Side-chain replacements in a minibinder against a Bacteroidota carbon monoxide dehydrogenase

A glutamine stood out in this site, a polar side chain on a strand among largely hydrophobic neighbours. The target was a Bacteroidota protein annotated as carbon monoxide dehydrogenase, possibly a single domain of it. The 88-residue binder laid its first helix between the target's strands and helices, with two more helices alongside. All structures and effects on binding came from computation, and none was measured.

Target sequence: MELTGSHVLQAPVQKIWDLILNPEFLAKVTPGISRLEQESGDLYKAIAEIKIGPVHGKFEGSAELTDKVEHESFVLKVTQNSKIGNVEADIKMLMKPTENNETELSFDGVANMSGLLARTGNRVMSGVANTLTKQFFSNFEKELQNH

Starting binder: QIAVVFFIFQFNFFLDLAFEYYKKLKKELRNKGLGSSTVKRIVRSPLRSFISEFFDNFKIFRDDDIIDDILFELEEFVEEEEEEEELQ

Predicted structure:
């Protein structure tokens, strides 16, 4: 599954870099994530909580930042394993300054899924991707005004 | 992008919860002596509602085709697991 897109953010590259690498900021702008806990260096544990009727759960996945080029790019590696399926994703993020002291943030990545997740995951993601992307960038712009 | 990746993450965990919920419901009805096709028919509605509520929590438009696809794949996955267990 390929994950691509771009968005122009109303802040300079240095500010976008500092905020997107801030785990508290990233968790705030990402729908459905409760928190990102730093484990060591650039390795993070992503925590999510689900409540559906009487059923609730809290679960974890791994996120790692690699290949950082300051104020320019990095790679985010995300993994999660469960008894019904596994996911691995690599997303390259690229930042380019634009006119008017703004930043174009671009994404290019691949997500690989297995098990039950693989049977339905691509269709589900295709159905929700636009909504999630809009929520993320709306949250990002709103949170920028707090910094 | 990032939001989509973390949604996949949560969806995978949701599928794990749904898998356990479905198995629990089937076991309760089988313990009451109901036949396999009757159990499958009765469990389908509450399982579908469980799946639908997941998307409601994300404030995503309800898409009945996607929900029914998830339901079908979950039912098939459980049946395949049960068949493998019977071959032991």
């Amino acid at each position: 599954m390929e994950l691509t897109g771009s968005h122009v953010l109303q802040a300079p590259v240095q500010k976008i870099w500092d905020l997107i690498l801030n785990p508290e900021f990233l968790a705030k702008v990402t729908p459905g994530i409760s928190r990102l806990e730093q484990e060591s260096g650039d390795l993070y544990k992503a925590i999510a909580e689900i409540k559906i009727g009487p059923v609730h759960g809290k679960f974890e996945g791994s996120a790692e930042l690699t290949d950082k080029v300051e104020h320019e790019s990095f790679v985010l590696k995300v993994t999660q394993n469960s008894k019904i399926g596994n996911v691995e994703a690599d997303i390259k993020m690229l930042m380019k300054p634009t006119e008017n002291n703004e930043t174009e943030l671009s994404f290019d990545g691949v997500a690989n899924m297995s098990g039950l997740l693989a049977r339905t995951g691509n269709r589900v993601m295709s159905g929700v991707a636009n909504t999630l992307t809009k929520q993320f960038f709306s949250n990002f712009e709103k949170e920028l005004q707090n910094h | 992008q990032i939001a989509v990746v973390f949604f996949i993450f949560q969806f995978n965990f949701f599928l794990d919860l749904a898998f356990e919920y479905y198995k629990k419901l089937k076991k309760e009805l089988r313990n009451k002596g109901l036949g396999s096709s009757t159990v499958k028919r009765i469990v389908r509605s509450p399982l579908r509602s469980f799946i639908s509520e997941f998307f409601d929590n994300f404030k995503i438009f309800r898409d009945d085709d996607i929900i029914d696809d998830i339901l079908f794949e979950l039912e098939e996955f459980v049946e395949e697991e049960e068949e493998e267990e019977e071959l032991q």

Each mutant was made from the working design, the best binder up to that point, and compared with it.

1. With isoleucine 2 to leucine and phenylalanine 19 to aspartate, both in the first helix, predicted engagement with the target remained steady. Leu2 kept the target's Leu26, Leu76 and Phe136 but lost Met93 and Phe107. Asp19 stayed against the target's Ile84 and formed a salt bridge with Lys83. A gain may have offset a loss, but neither replacement was tested alone, and neither was kept.

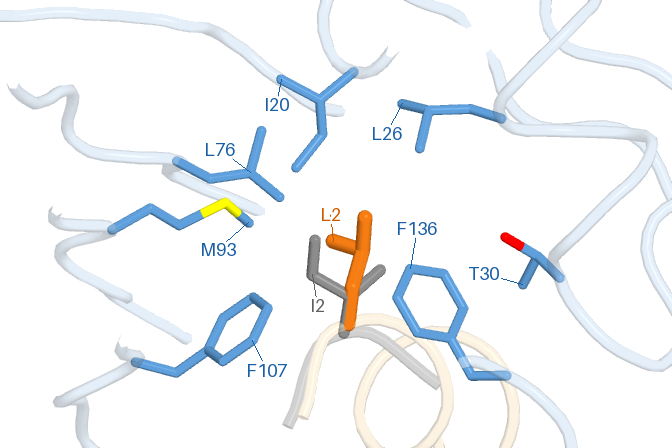
Isoleucine 2 to leucine near the target's Leu26, Leu76 and Phe136, with the old side chain gray, the new one orange and target residues blue. Dashes in these pictures mark polar contacts in a single prediction; the discussion ignores those that don't recur across predictions.

2. Changing phenylalanine 13 to leucine left the modelled complex about as stable as before. The leucine covered the same strand residues of the target, Ile50, Gly57, Lys58 and Phe59, and added Glu49. An aliphatic side chain apparently served as well as a ring here. The working design kept Phe13.

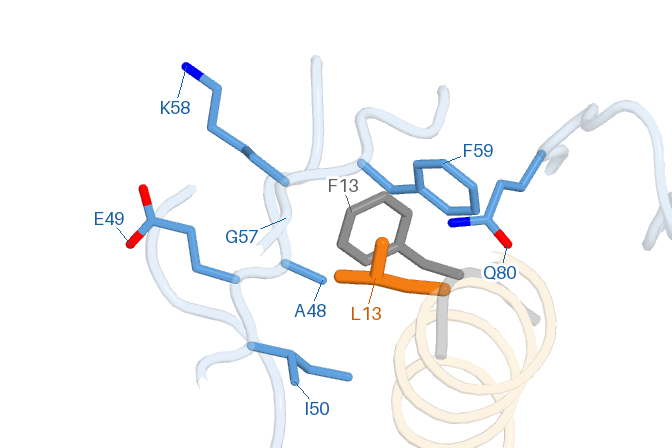
Phenylalanine 13 to leucine beside the target's Ile50, Lys58 and Phe59.

3. When it came to phenylalanine 50 to isoleucine plus phenylalanine 55 to methionine, in the second helix, predicted binding stayed where it was. Ile50 held the target's Ile52 and Val55 and reached Pro54, while Met55 only grazed Val124, where the ring had rested. The rings seemed dispensable as a pair, but the replacements were not adopted.

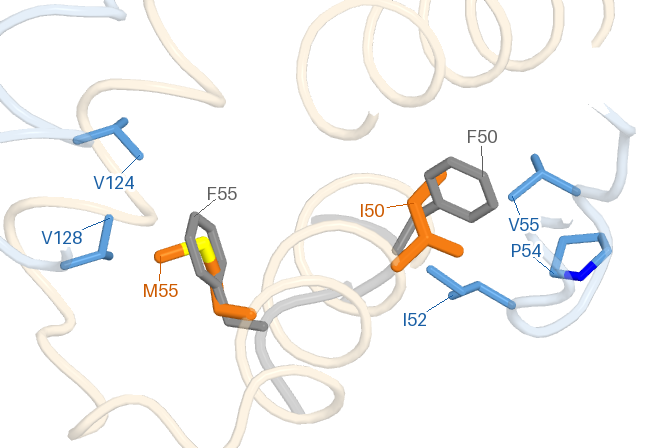
Phenylalanine 50 to isoleucine and phenylalanine 55 to methionine, with the target's Ile52, Pro54, Val55 and Val124.

4. The phenylalanine 6 to tyrosine mutant was predicted to engage the target more weakly. Its ring still met the target's Thr30, Ile33 and Ala46, but the binder's nearby Ile2 and Val4 lost hydrophobic contacts. The added hydroxyl found no hydrogen-bond partner, and burying it was plausibly costly. Phe6 stayed.

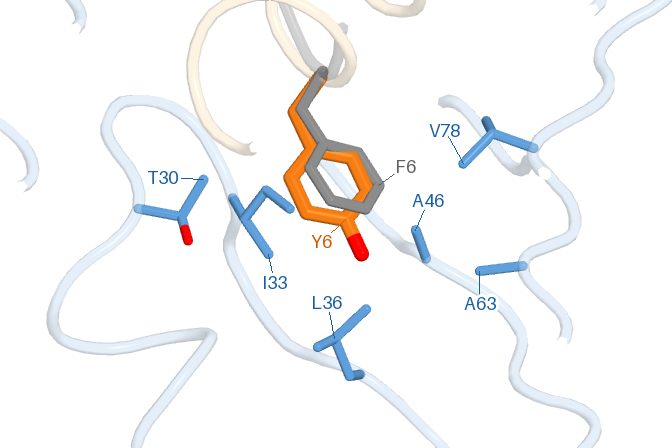
Phenylalanine 6 to tyrosine among the target's Thr30, Ile33 and Ala46.

5. Combining phenylalanine 6 to isoleucine with glutamate 76 to phenylalanine destabilized the modelled complex. Ile6 no longer reached the target's Ala46. In the third helix, Phe76 lay against the target's Arg119, which the glutamate had only brushed. An underfilled pocket or the lost negative charge could have been responsible, and both replacements were dropped.

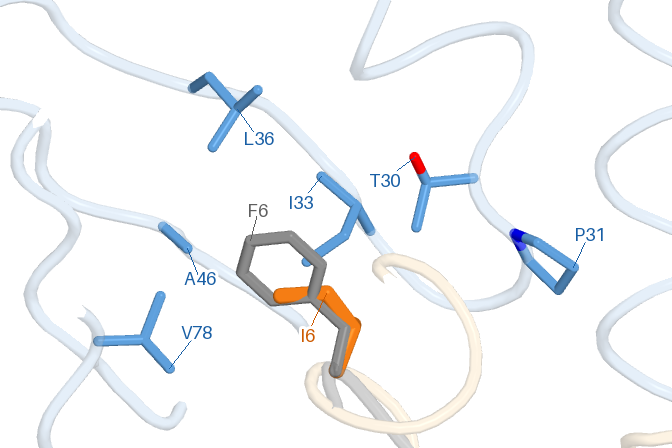
Phenylalanine 6 to isoleucine near the target's Thr30, Ile33 and Ala46.

6. As for aspartate 16 to asparagine, binding was expected to stay much the same. The aspartate had leaned on the target's Lys83 and Ile84, whereas the amide kept Ile84 and hydrogen-bonded to Ser82. The charge appeared unnecessary beside this loop, though Asp16 remained in the working design.

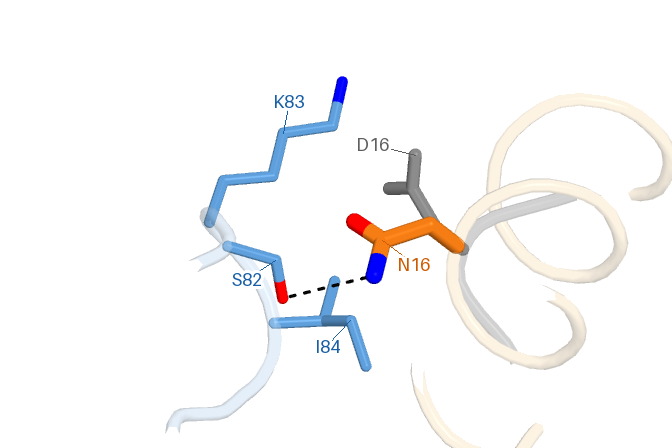
Aspartate 16 to asparagine beside the target's Ser82, Lys83 and Ile84.

7. The leucine 15 to glutamine mutant held steady in predicted engagement. Leucine had touched the target's Ile84, Leu116 and Leu117, and glutamine retained only Leu116. That hydrophobic packing seemed to matter less than its appearance suggested. The replacement was not carried forward.

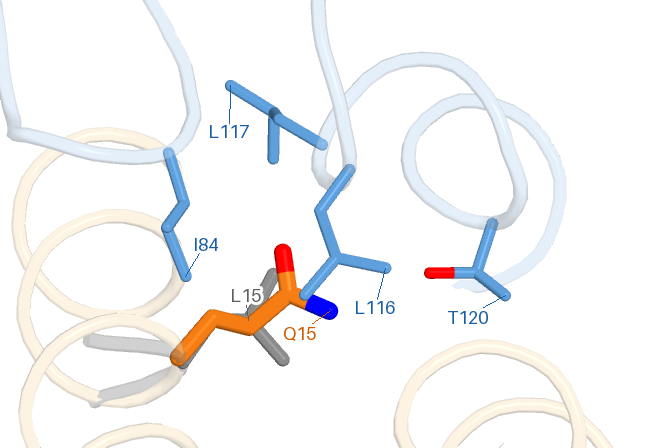
Leucine 15 to glutamine near the target's Ile84, Leu116 and Leu117.

8. Taking phenylalanine 50 to tryptophan left computed stability essentially unchanged. The larger ring added the target's Pro54 to Ile52 and Val55, as isoleucine had in mutant 3. This edge of the site appeared to accept hydrophobic groups of different sizes without rewarding bulk, so Phe50 stayed.

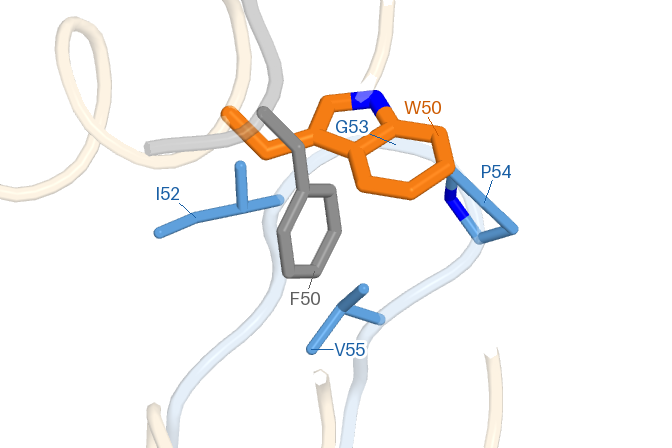
Phenylalanine 50 to tryptophan against the target's Ile52, Pro54 and Val55.

9. For leucine 15 to glutamate, predicted binding also stayed level. Glutamate gave up the target's Ile84 and Leu117, kept Leu116 and hydrogen-bonded to Thr120. Since glutamine had been tolerated without that bond, the likelier explanation was a forgiving position. Leu15 was retained.

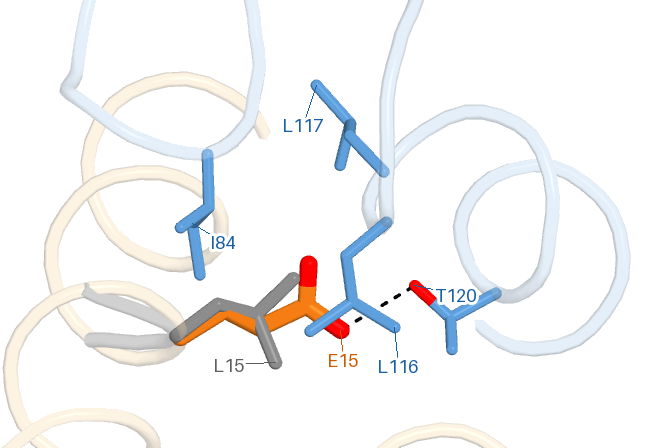
Leucine 15 to glutamate near the target's Leu116, Leu117 and Thr120.

10. With phenylalanine 7 to methionine, predicted engagement faded. The ring had spanned Val124, Met125, Val128 and Leu132 along a target helix, and methionine lost both valines. A slim, flexible chain probably could not cover that surface as a broad ring did. The working design kept Phe7.

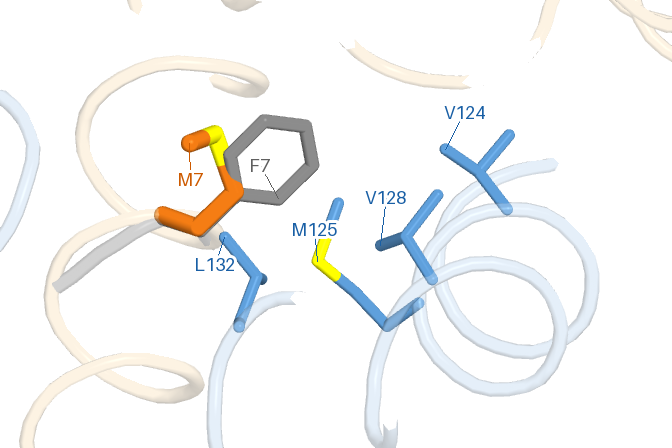
Phenylalanine 7 to methionine against the target's Val124, Met125, Val128 and Leu132.

11. Changing aspartate 69 to histidine, in the third helix, stabilized the modelled complex. Aspartate had rested against the target's Arg123 without forming a salt bridge. Histidine kept that contact and added a hydrogen bond to the backbone of Arg119, which may have been worth more than a loosely complementary charge. This mutant became the working design.

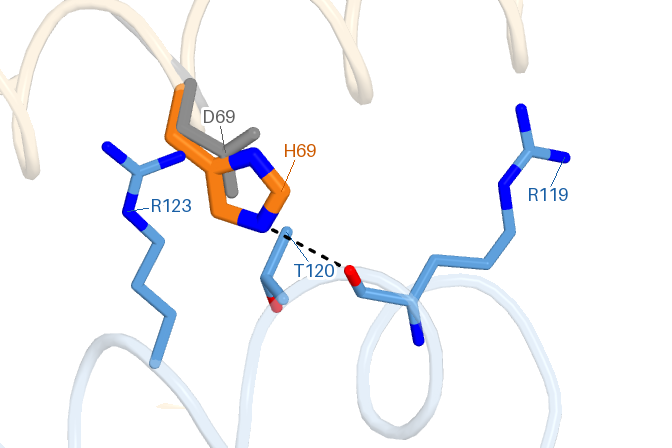
Aspartate 69 to histidine beside the target's Arg119 and Arg123.

12. When it came to glutamine 1 to serine, at the binder's N-terminus, predicted binding got better. In the working design, glutamine had reached the target's Leu3, Phe107 and the backbone of Thr4. Serine kept Phe107 and hydrogen-bonded to Thr133. Glutamine had made a Thr133 bond in the starting model too, so the shorter side chain's fit may have mattered as much as the bond. Ser1 joined His69 in the working design.

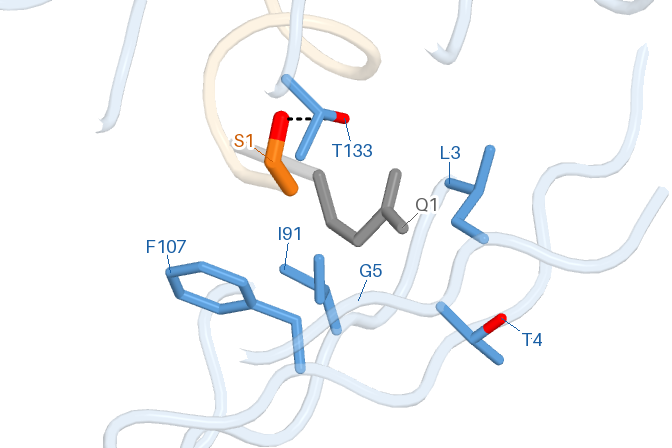
Glutamine 1 to serine near the target's Thr4, Phe107 and Thr133.

13. The valine 39 to isoleucine mutant showed steady predicted engagement. Neither side chain at this second-helix position made a lasting contact with the target, so the extra carbon presumably had nothing to contribute. It was not kept.

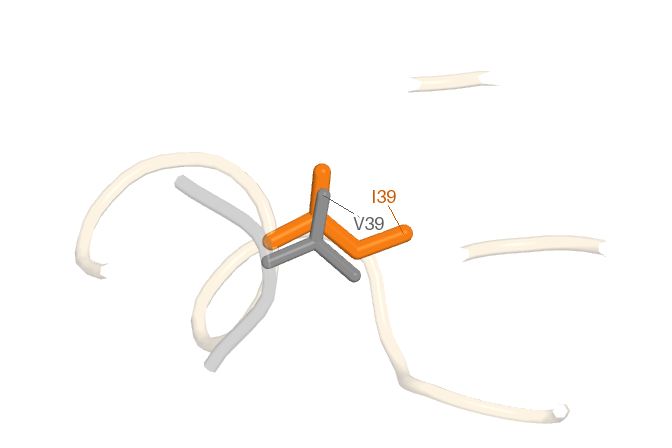
Valine 39 to isoleucine, with no target residue close enough to be drawn.

14. Switching glutamine 10 to lysine left the modelled complex about equally stable. Glutamine had hydrogen-bonded to the backbone of the target's Pro31 and touched Gly32 and Ala48. Lysine instead bonded to the backbone of Glu49 and lay along Ile50. One backbone partner apparently substituted for another, and Gln10 stayed.

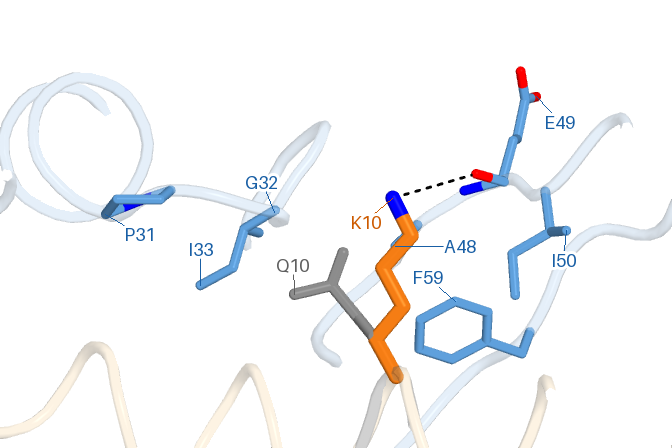
Glutamine 10 to lysine among the target's Pro31, Gly32, Glu49 and Ile50.

15. As for leucine 74 to alanine, in the third helix, predicted binding got worse. Both residues only skimmed the target's Leu116, so direct contacts did not explain it. Leucine may have supported the binder's own helix packing, since its distant Ile2 and Phe6 lost target contacts in this mutant. Leu74 was retained.

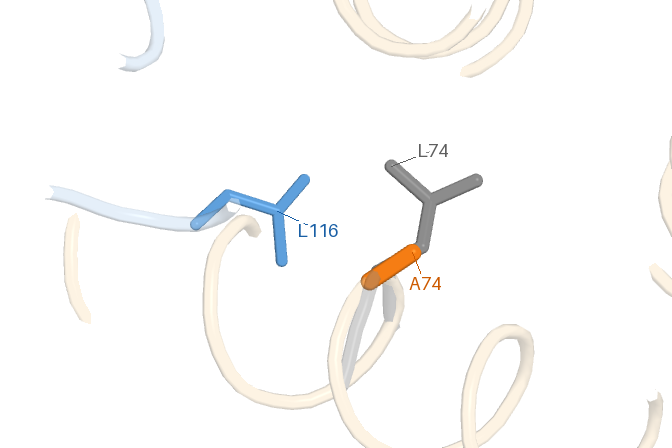
Leucine 74 to alanine near the target's Leu116.

16. With glutamate 53 to lysine, in the second helix, engagement was predicted to remain steady. Both side chains lay against the target's Ile52, probably through their aliphatic stems, which would explain why reversing the charge mattered little. The working design kept Glu53.

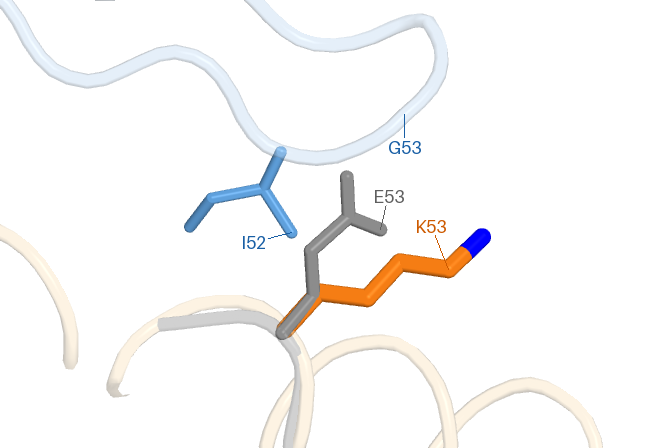
Glutamate 53 to lysine beside the target's Ile52 and Gly53.

17. Replacing phenylalanine 58 with histidine, also in the second helix, left computed stability about the same. Phenylalanine had covered the target's Pro31 and Gly32 and hydrogen-bonded through its backbone to Gln135. Histidine made only a glancing contact with Gln135, suggesting those interactions contributed little. It was not adopted.

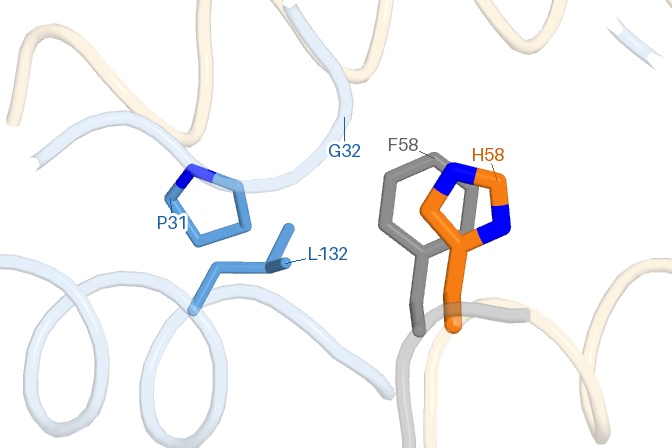
Phenylalanine 58 to histidine near the target's Pro31, Gly32 and Leu132.

18. For valine 4 to glutamate together with isoleucine 8 to leucine, predicted binding improved. Glu4 kept the target's Leu3 and Ala129, traded Leu132 for Met125 and hydrogen-bonded to Thr133. Leu8, a helical turn along, kept the target's Met113 and Met125 and exchanged Val87 and Leu117 for Met1. The new bond, the repacking or the greater helix propensity of both residues could have helped, but their shares could not be separated. Both entered the working design.

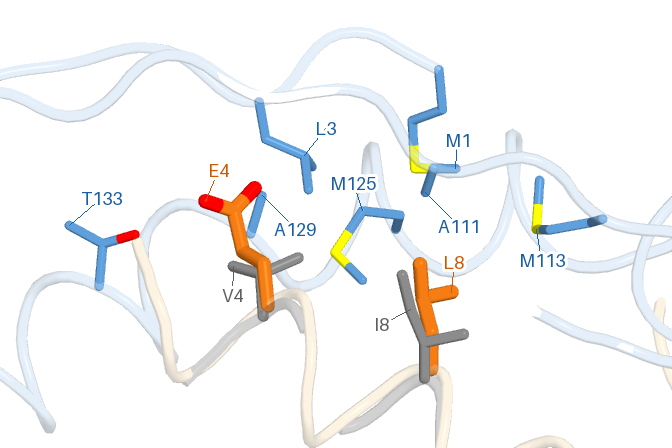
Valine 4 to glutamate and isoleucine 8 to leucine, with the target's Met1, Met113, Met125 and Thr133.

19. The aspartate 16 to glutamate mutant kept about the same predicted engagement. The longer side chain moved from the target's Ile84 to Lys83 without forming a salt bridge. Like asparagine earlier, it suggested that this position had no strong preference among similar polar residues. Asp16 stayed.

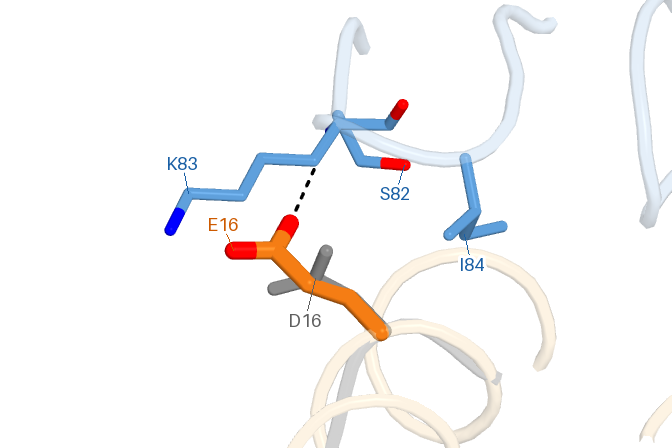
Aspartate 16 to glutamate beside the target's Lys83 and Ile84.

The best design overall was mutant 18, carrying Ser1, Glu4, Leu8 and His69. It was predicted to bind far better than the starting binder, and its interface was modelled with confidence.

Final binder: SIAEVFFLFQFNFFLDLAFEYYKKLKKELRNKGLGSSTVKRIVRSPLRSFISEFFDNFKIFRDDDIIDHILFELEEFVEEEEEEEELQ

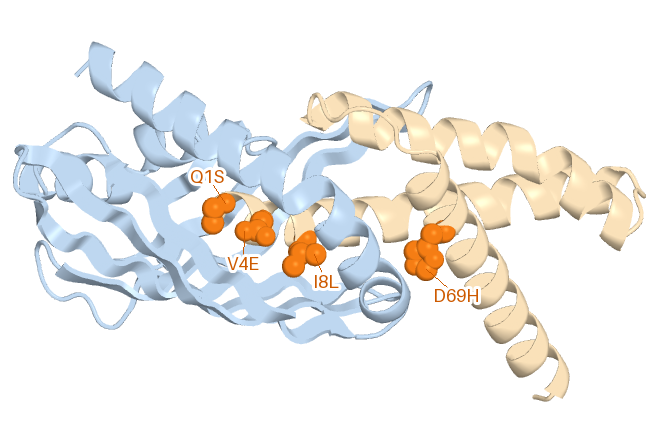
The whole final complex, with the target pale blue, the binder pale orange and side chains that differ from the start as orange spheres.

For this target, the predictions favored a hydrophobic first helix with phenylalanine at binder position 6, against the target's Thr30, Ile33 and Ala46, and at position 7, along its Val124 to Leu132 helix. The binder's Val5, Phe9 and Phe11 added packing, and its Asn12 hydrogen-bonded to Gln80, the target's strand glutamine, though none of these was varied.

Around that core, the predictions favored well-placed hydrogen bonds: serine at binder position 1 and glutamate at 4 (tested only with leucine at 8) toward the target's Thr133, and histidine at 69 toward the backbone of its Arg119. Binder positions 10, 13, 15, 16, 50, 53 and 58 tolerated the alternatives tried, without predicted gain. The replacements to avoid were tyrosine at 6, methionine at 7, isoleucine at 6 combined with phenylalanine at 76, and alanine at 74, where the leucine seemed to matter despite hardly meeting the target.